# A nanobody against an InsH transposase domain

This site posed a problem of mixed chemistry. The target, a bacterial protein containing a transposase InsH N-terminal domain, presented helices that interspersed charged and greasy side chains, flanked by loops with exposed backbone. A binder had to cover the nonpolar patches without stranding the polar groups. All structures and binding effects here were computed, not measured.

Target sequence: MRPPTWNPPIKLSGQEQIVAKRIRKAKLFLFLREIRHELFDEQFQQELTNLLFKDSTMGKCPVAPAQIALAIILQAYTGVSDDEVIEAMVMDRRWQLVLDCLDCEQAPFGKGTLVRFRAALIAGGGDQRLIEQTIEQAEQLQGYNARSLKPFPKI

Starting nanobody: QVQLVESGGGSVQAGGSLRLSCAASGYTSDIEYIAWFRQAPGKGDERVAVIKPSDGSTNYADSVKGRFTISQDNAKNTVYLQMNSLKPEDTALYYCASRDKYDDTYLFNNWGQGTQVTVSS

Predicted starting complex, target first:
């Protein structure tokens, strides 16, 4: 069974605007919130699905691969542990802003899903592509200093 | 504070043209960028075109290059989206947004209500 396509809004809600205005120094979160719809177009989301989920019915994945991939980008650039990612999704409004889960009482996915997804991403060579496309978006974003994202972080 | 009001949406046959307007009011001297976005049913949102009013520079999504033109009339505080050679795929709710000069978030922080464009085959 195929995981869902991730279609988070571009338009900021009132709550999102409040959170965004509070972010004074951690511009990574603002950048990722701005470009997530450009980074995860329909074609790329299909490629992530094909890369990460085989033709088998190994279990239902209720979470869009793009949401997990964006969490991995955040983890790579912030250097936090897997446990810290899961906690951040419910305790850190900056993570919630980027991952479209400001209303989440529970993390959209667990540590096991994160670990398995990263392993599959790396095995398929998708980790390098994910970072390369993120940097490409930073270079195209008007007003953003793309140098703030280098060197390539390790996933 | 900046307010944005869109107009000019409607129905048109494929190959036709429409011009959308985004009228800005309030503290319009604070605007650094104005952009048009669209949302089609069942698809993710797309940034269509961006203009920087101070120097007139523009940027377009690949899906609309050569067909759409963003422009401005500073006397009217209005930005236009001229949409030519319309395709059924261009059917969407179109809305404009602005980003202030003093806001270093990269995010568009003022949003219009949107105007519907429907392109029939």
């Amino acid at each position: 069974m195929r995981p869902p396509t991730w279609n988070p809004p571009i338009k900021l809600s009132g709550q999102e605007q409040i959170v965004a205005k509070r972010i004074r120094k951690a511009k990574l979160f603002l950048f990722l919130r701005e470009i997530r719809h450009e980074l995860f177009d329909e074609q790329f989301q299909q490629e992530l699905t094909n890369l990460l989920f085989k033709d088998s019915t190994m279990g239902k994945c209720p979470v869009a691969p793009a949401q997990i991939a964006l969490a991995i980008i955040l983890q790579a650039y912030t250097g936090v542990s897997d446990d810290e990612v899961i906690e951040a999704m419910v305790m850190d409004r900056r993570w919630q802003l980027v991952l479209d889960c400001l209303d989440c009482e529970q993390a959209p996915f667990g540590k096991g899903t994160l670990v398995r997804f990263r392993a599959a991403l790396i095995a398929g060579g998708g980790d390098q592509r994910l970072i390369e496309q993120t940097i490409e978006q930073a270079e195209q974003l008007q007003g953003y200093n793309a140098r703030s994202l280098k060197p390539f972080p390790k996933i | 504070q900046v307010q944005l009001v869109e107009s000019g949406g409607g129905s048109v046959q494929a190959g036709g043209s429409l011009r959308l307007s985004c009228a800005a009011s309030g503290y319009t001297s604070d605007i650094e960028y104005i952009a048009w976005f669209r949302q089609a049913p069942g698809k993710g949102d797309e940034r269509v075109a961006v203009i920087k009013p101070s120097d007139g520079s523009t940027n377009y999504a690949d899906s609309v290059k050569g067909r759409f033109t963003i422009s401005q009339d500073n006397a009217k505080n209005t930005v236009y989206l001229q949409m030519n050679s319309l395709k059924p795929e261009d059917t969407a709710l179109y809305y404009c947004a602005s980003r202030d000069k003093y806001d270093d978030t990269y995010l568009f922080n003022n949003w219009g209500q949107g105007t519907q464009v429907t392109v029939s085959s």

Numbering runs sequentially along each chain, without an antibody scheme. Initially, the nanobody's CDR3 lay across the target's Lys27, Leu30 and Glu34, while its framework rested on the target's Ile10 and Lys11. Each mutant was compared with the parent, the best design up to then.

## CDR3 against the helices

The first mutant, with lysine in place of Phe108 in CDR3, showed a steep predicted decline from the parent. Phenylalanine had only grazed the target's Leu12 and Glu34, and the mutant could not be placed reliably. The ring may have supported the loop itself.

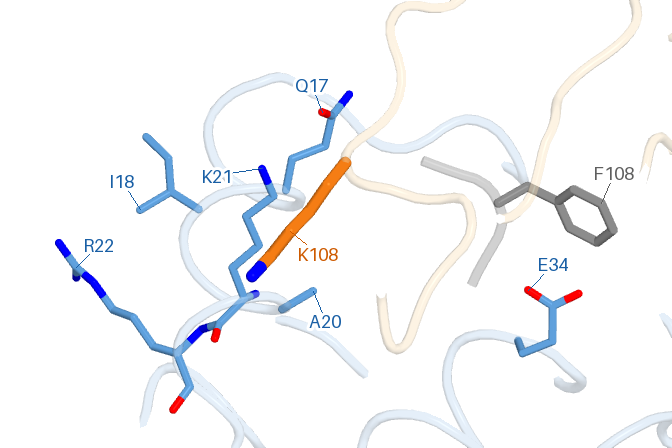
Lysine for Phe108 overlaid on the parent's pose near target Ala20, Lys21 and Glu34, with the old side chain gray, the new orange and the target blue. Only one of the repeated predictions is pictured each time, with dashes for its possible hydrogen bonds; the description keeps to bonds found in a majority of the models.

Glutamine in place of Leu107 in CDR3 was likely an improvement. Leucine had packed against the target's Leu12, Arg33 and Glu34. Glutamine kept Leu12 and Glu34 and hydrogen-bonded to the target's Leu30 backbone, suggesting that this spot suited a polar tip. Although binder Asp45 lost a hydrogen bond, this mutant became the parent.

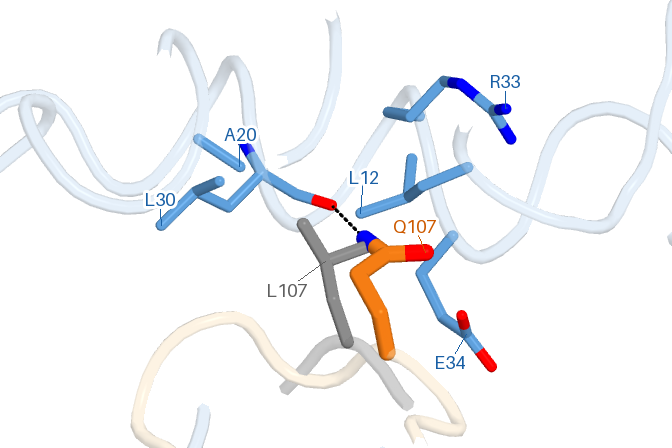
Glutamine for Leu107, with target Leu12, Leu30, Arg33 and Glu34.

## Across the three CDRs

Tyrosine in place of Lys52 in CDR2, with methionines in place of Asp104 and Tyr106 in CDR3, made predicted binding much weaker. Asp104 had formed a salt bridge with the target's Lys27, and Tyr106 had packed broadly, from Lys27 to Tyr144. No dependable pose emerged to show which change mattered.

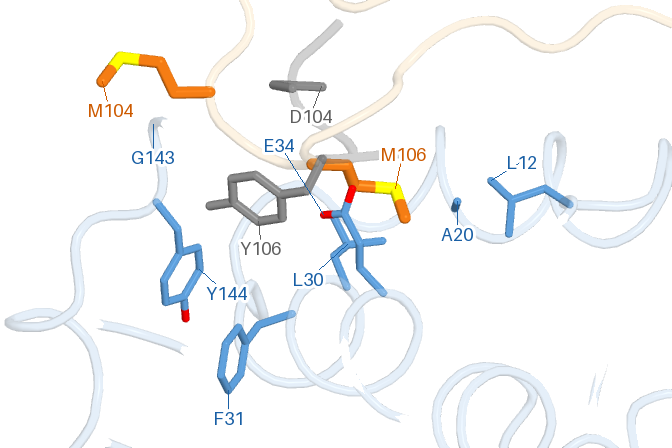
Methionines for Asp104 and Tyr106, with target Leu30, Phe31 and Tyr144.

With isoleucine in place of Thr28 in CDR1 and tyrosine in place of Lys52, predicted affinity fell sharply. Thr28 had made no lasting contact and Lys52 had only brushed the target's Gln142, so the contacts did not explain why the pose became uncertain.

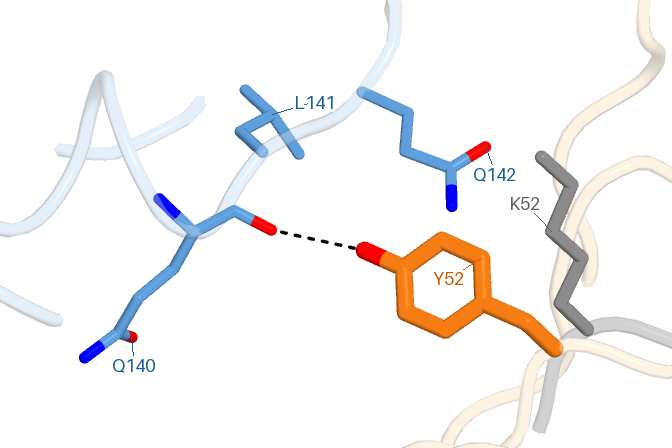
Tyrosine for Lys52, with target Gln140, Leu141 and Gln142.

Lysine in place of Tyr33 in CDR1, glutamate in place of Lys52 and serine in place of Thr105 in CDR3 were together likely a major setback. Tyr33 had rested on the target's Gln142, and Thr105 on its Ala20 and Lys21. The mutant lacked a credible pose, and the three effects could not be separated.

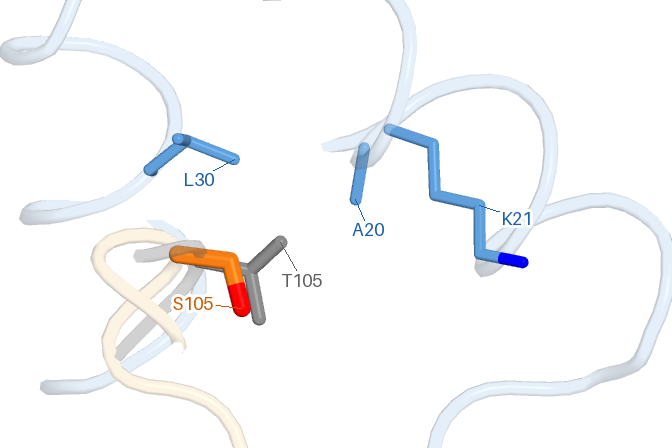
Serine for Thr105, with target Ala20, Lys21 and Leu30.

Leucine in place of Asn59 in CDR2, with methionines in place of Asp104 and Tyr106, made predicted binding stronger. Unlike asparagine, Leu59 packed against the target's Gln140 and Leu141. Met104 gave up the salt bridge, while flexible Met106 lay against the target's Lys27, Leu30, Phe31 and Gly143. The methionines had fared poorly alongside Tyr52, so context evidently mattered. All three changes were carried forward.

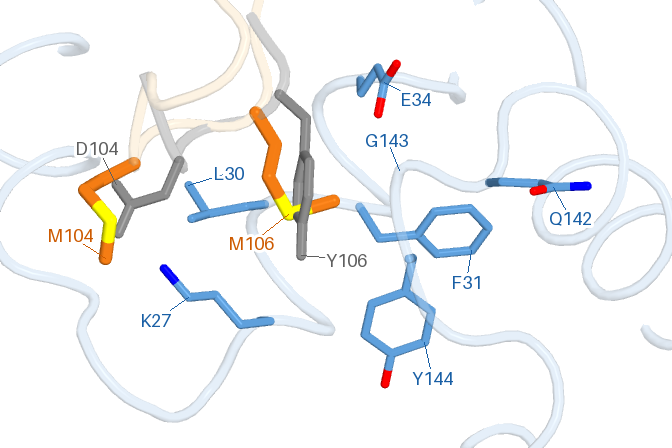
Methionines for Asp104 and Tyr106, with target Lys27, Leu30, Phe31 and Gly143.

## CDR2 and CDR3 around Glu34 and Leu30

Phenylalanine in place of Leu59 and tryptophan in place of Arg99 in CDR3 brought a large predicted decline. In this parent, Arg99 formed a salt bridge with the target's Glu34, which tryptophan could not reproduce. Either bulky ring might also have crowded the interface, but the pose was too uncertain to tell.

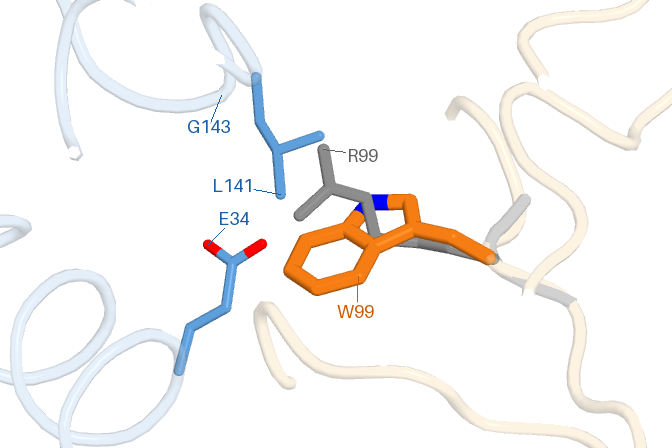
Tryptophan for Arg99 overlaid on the parent's pose, with target Glu34, Leu141 and Gly143.

Glutamine in place of Arg99, with leucine in place of Thr105, was likely a serious setback. No reliable pose remained. The changes removed the charge facing the target's Glu34 and enlarged a side chain nestled against its Leu12, Ala20 and Lys21.

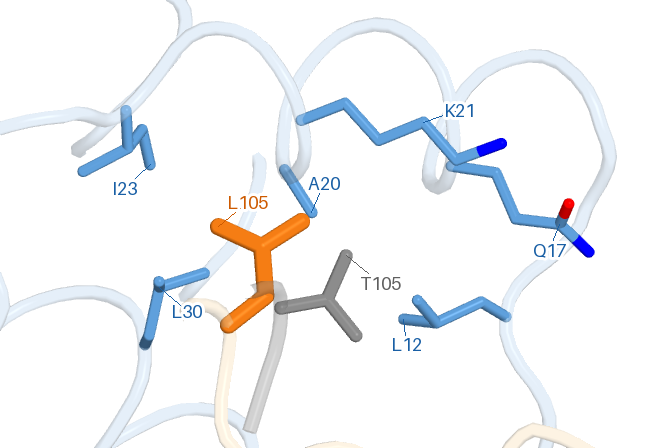
Leucine for Thr105 overlaid on the parent's pose, with target Leu12, Ala20 and Lys21.

Tyrosine in place of Lys52, on its own, made predicted binding much weaker and left the pose unresolved. Lys52 had no persistent target contact in this parent, so lost contacts could not account for the result.

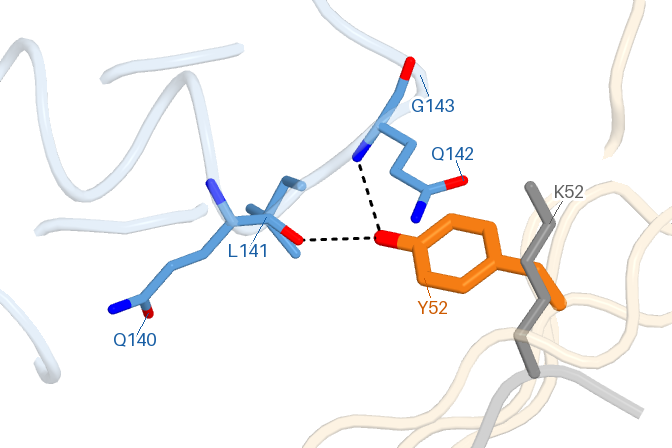
Tyrosine for Lys52, with target Leu141, Gln142 and Gly143.

For methionine in place of Thr105 with leucine in place of Met106, computed affinity dropped steeply, with no trustworthy pose. Methionine may have been too long for the space by the target's Ala20, or branched leucine less adaptable against its Lys27 and Leu30.

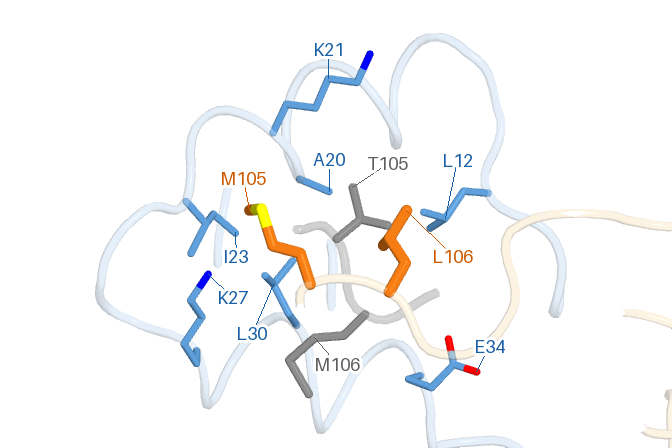
Methionine for Thr105 and leucine for Met106, with target Ala20, Lys27 and Leu30.

Glycine in place of Arg99 was likely a major setback. It deleted the salt bridge to the target's Glu34, and the nanobody could no longer be placed with confidence. Glycine may also have loosened the loop, but every replacement here had removed the positive charge, suggesting that the charge mattered.

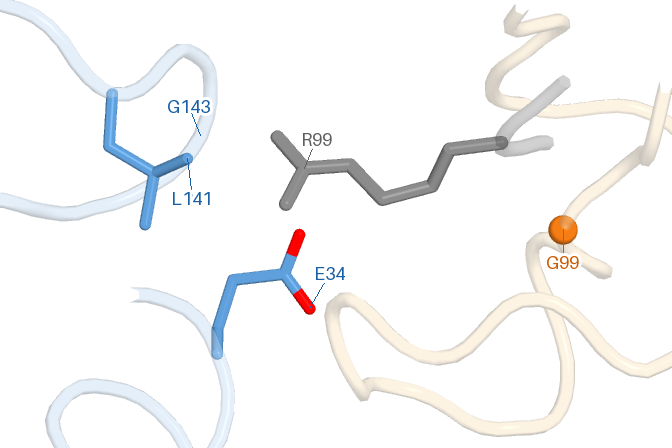
Glycine for Arg99, with target Glu34, Leu141 and Gly143.

Aspartate in place of Val50 in CDR2, with isoleucine in place of Thr105, made predicted binding far weaker. The pose shifted: Asp50 lost valine's faint contact with the target's Leu141, and residue 105 left the patch around the target's Ala20 for Lys27, Leu30 and Tyr144.

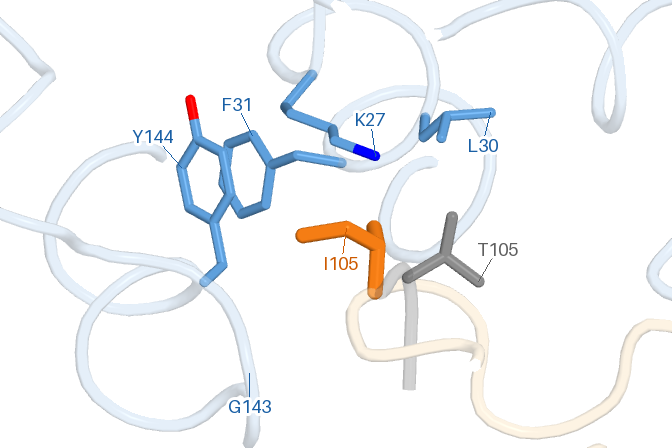
Isoleucine for Thr105, with the parent overlaid on the new pose by target Lys27, Leu30 and Tyr144.

## CDR1 and CDR2 beside the Gln142 loop

Arginine in place of Tyr33, valine in place of Leu59 and glutamine in place of Met104 gave a predicted decline. Arg33 kept tyrosine's hydrogen bond to the target's Leu141 backbone, but neither it nor Val59 packed against that leucine. Gln104's new backbone hydrogen bond with the target's Lys27 apparently did not compensate.

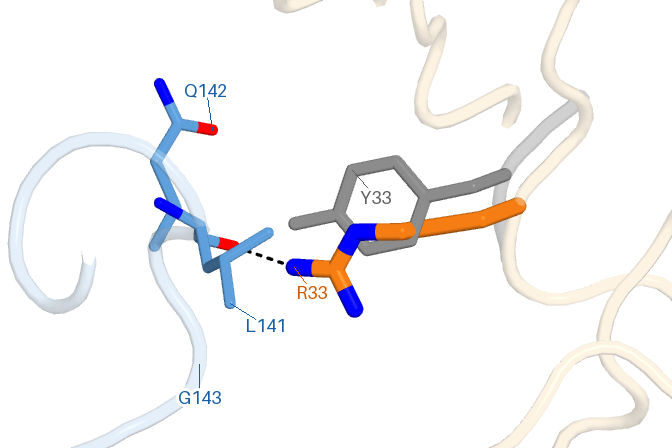
Arginine for Tyr33, with target Leu141, Gln142 and Gly143.

Lysine in place of Tyr33, with tyrosine in place of Lys52, was likely a large improvement. Lys33 left the target's Leu141 to form a salt bridge with its Glu34. Tyr52 packed against the target's Gln142 and hydrogen-bonded to its backbone, while binder Asp55 and Ser57 also gained hydrogen bonds to Gln142. Leu59 and Met106 shed some packing.

Tyr52 alone had fared badly in the same parent, so Lys33 made the difference in that setting, perhaps by making room for the ring as well as supplying charge. Yet Lys33 had not helped enough in the earlier mutant with Glu52 and Ser105. The pair was carried forward.

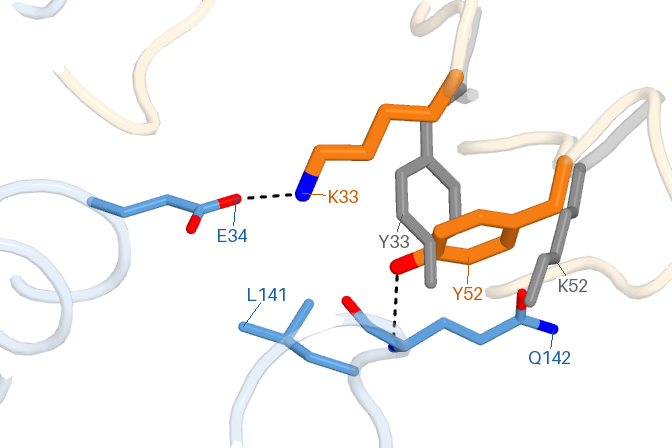
Lysine for Tyr33 and tyrosine for Lys52, with target Glu34, Leu141 and Gln142.

Phenylalanines in place of Tyr52 and Asp55, with arginine in place of Ser57, all in CDR2, made predicted binding much weaker. All three positions lost their hydrogen bonds to the target's Gln142. New contacts, Phe52 with the target's Leu141 and Arg57 with its Gln140, seemed a poor exchange for that polar network.

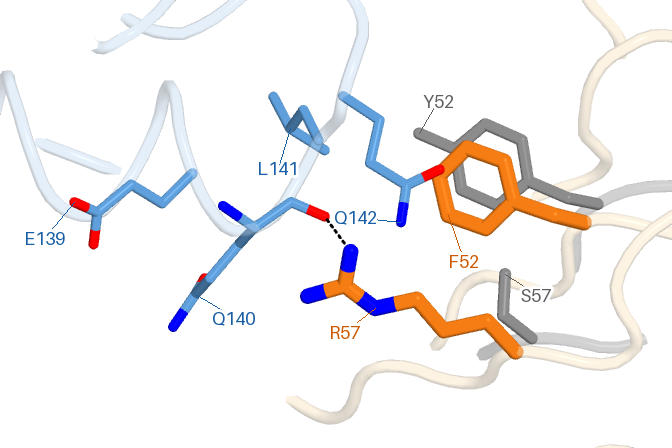
Phenylalanine for Tyr52 and arginine for Ser57, with target Gln140, Leu141 and Gln142.

## The CDR3 tip and CDR1

With valine in place of Thr105, predicted affinity declined sharply. The pose changed, moving this residue from the target's Leu12, Ala20 and Lys21 to its Lys27, Leu30, Phe31 and Tyr144. Valine nearly matches threonine in shape, implicating the hydroxyl. Serine had retained a hydroxyl and also fared badly, though among other changes.

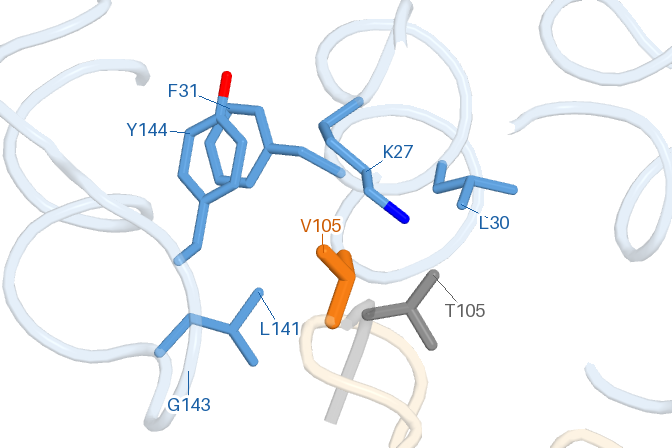
Valine for Thr105, with the parent overlaid on the new pose by target Lys27, Leu30, Phe31 and Tyr144.

Valine in place of Met106 was likely a severe setback, leaving no convincing pose. Methionine had lain along the target's Lys27 and Leu30. Tyrosine had also served here, whereas the leucine mutant had not, so reach may have mattered.

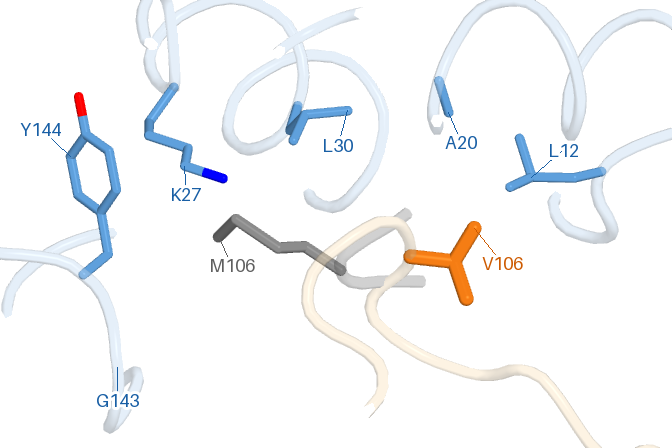
Valine for Met106, with target Lys27, Leu30 and Gly143.

Asparagine in place of Glu32 in CDR1 made predicted binding much weaker and the pose unreliable. Glutamate had only skimmed the target's Gln142 and Gly143, too little contact to explain the loss.

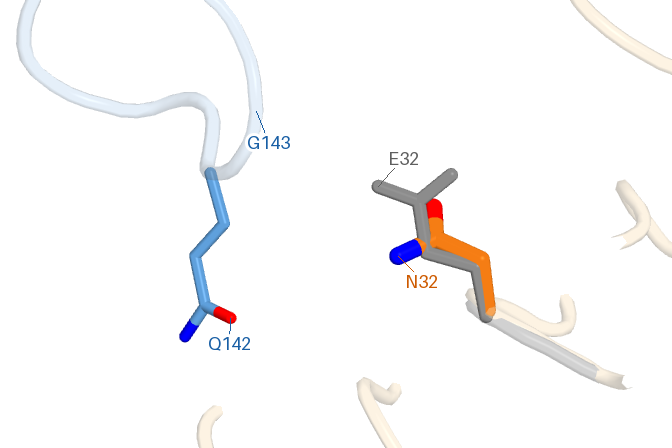
Asparagine for Glu32 overlaid on the parent's pose, with target Gln142 and Gly143.

## The whole interface

The best design carried Lys33, Tyr52, Leu59, Met104, Met106 and Gln107. It had a confidently modelled interface and was predicted to bind far better than the start.

Final nanobody: QVQLVESGGGSVQAGGSLRLSCAASGYTSDIEKIAWFRQAPGKGDERVAVIYPSDGSTLYADSVKGRFTISQDNAKNTVYLQMNSLKPEDTALYYCASRDKYDMTMQFNNWGQGTQVTVSS

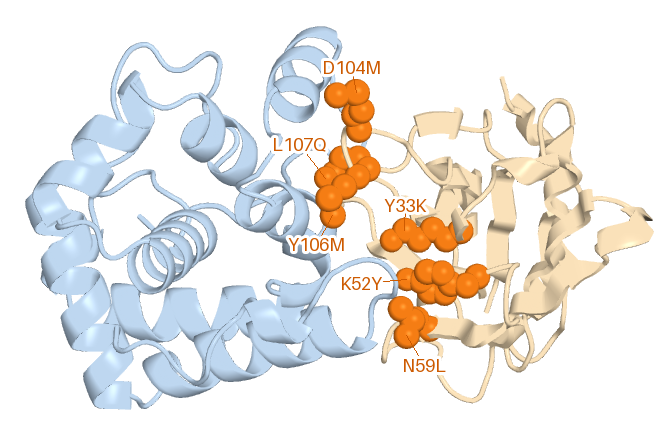
The final complex, with the target pale blue, the binder pale orange and the changed side chains as orange spheres.

The predictions favored positive charges at binder positions 33 and 99, facing the target's Glu34. Around the target's Gln142 they favored Tyr52, provided Lys33 accompanied it, and small hydrogen-bonding residues at 55 and 57, with leucine at 59 against Gln140. Along the helices they favored methionine at 104, threonine at 105, a long side chain at 106 and glutamine at 107. The framework added packing on the target's Ile10 and Lys11 and salt bridges to its Glu38 and Glu42.

They disfavored removing Arg99's charge, making position 105 greasier, shortening residue 106 or dismantling the hydrogen bonds to Gln142. They also argued against treating lightly contacting binder residues, such as Glu32 and Phe108, as free to change.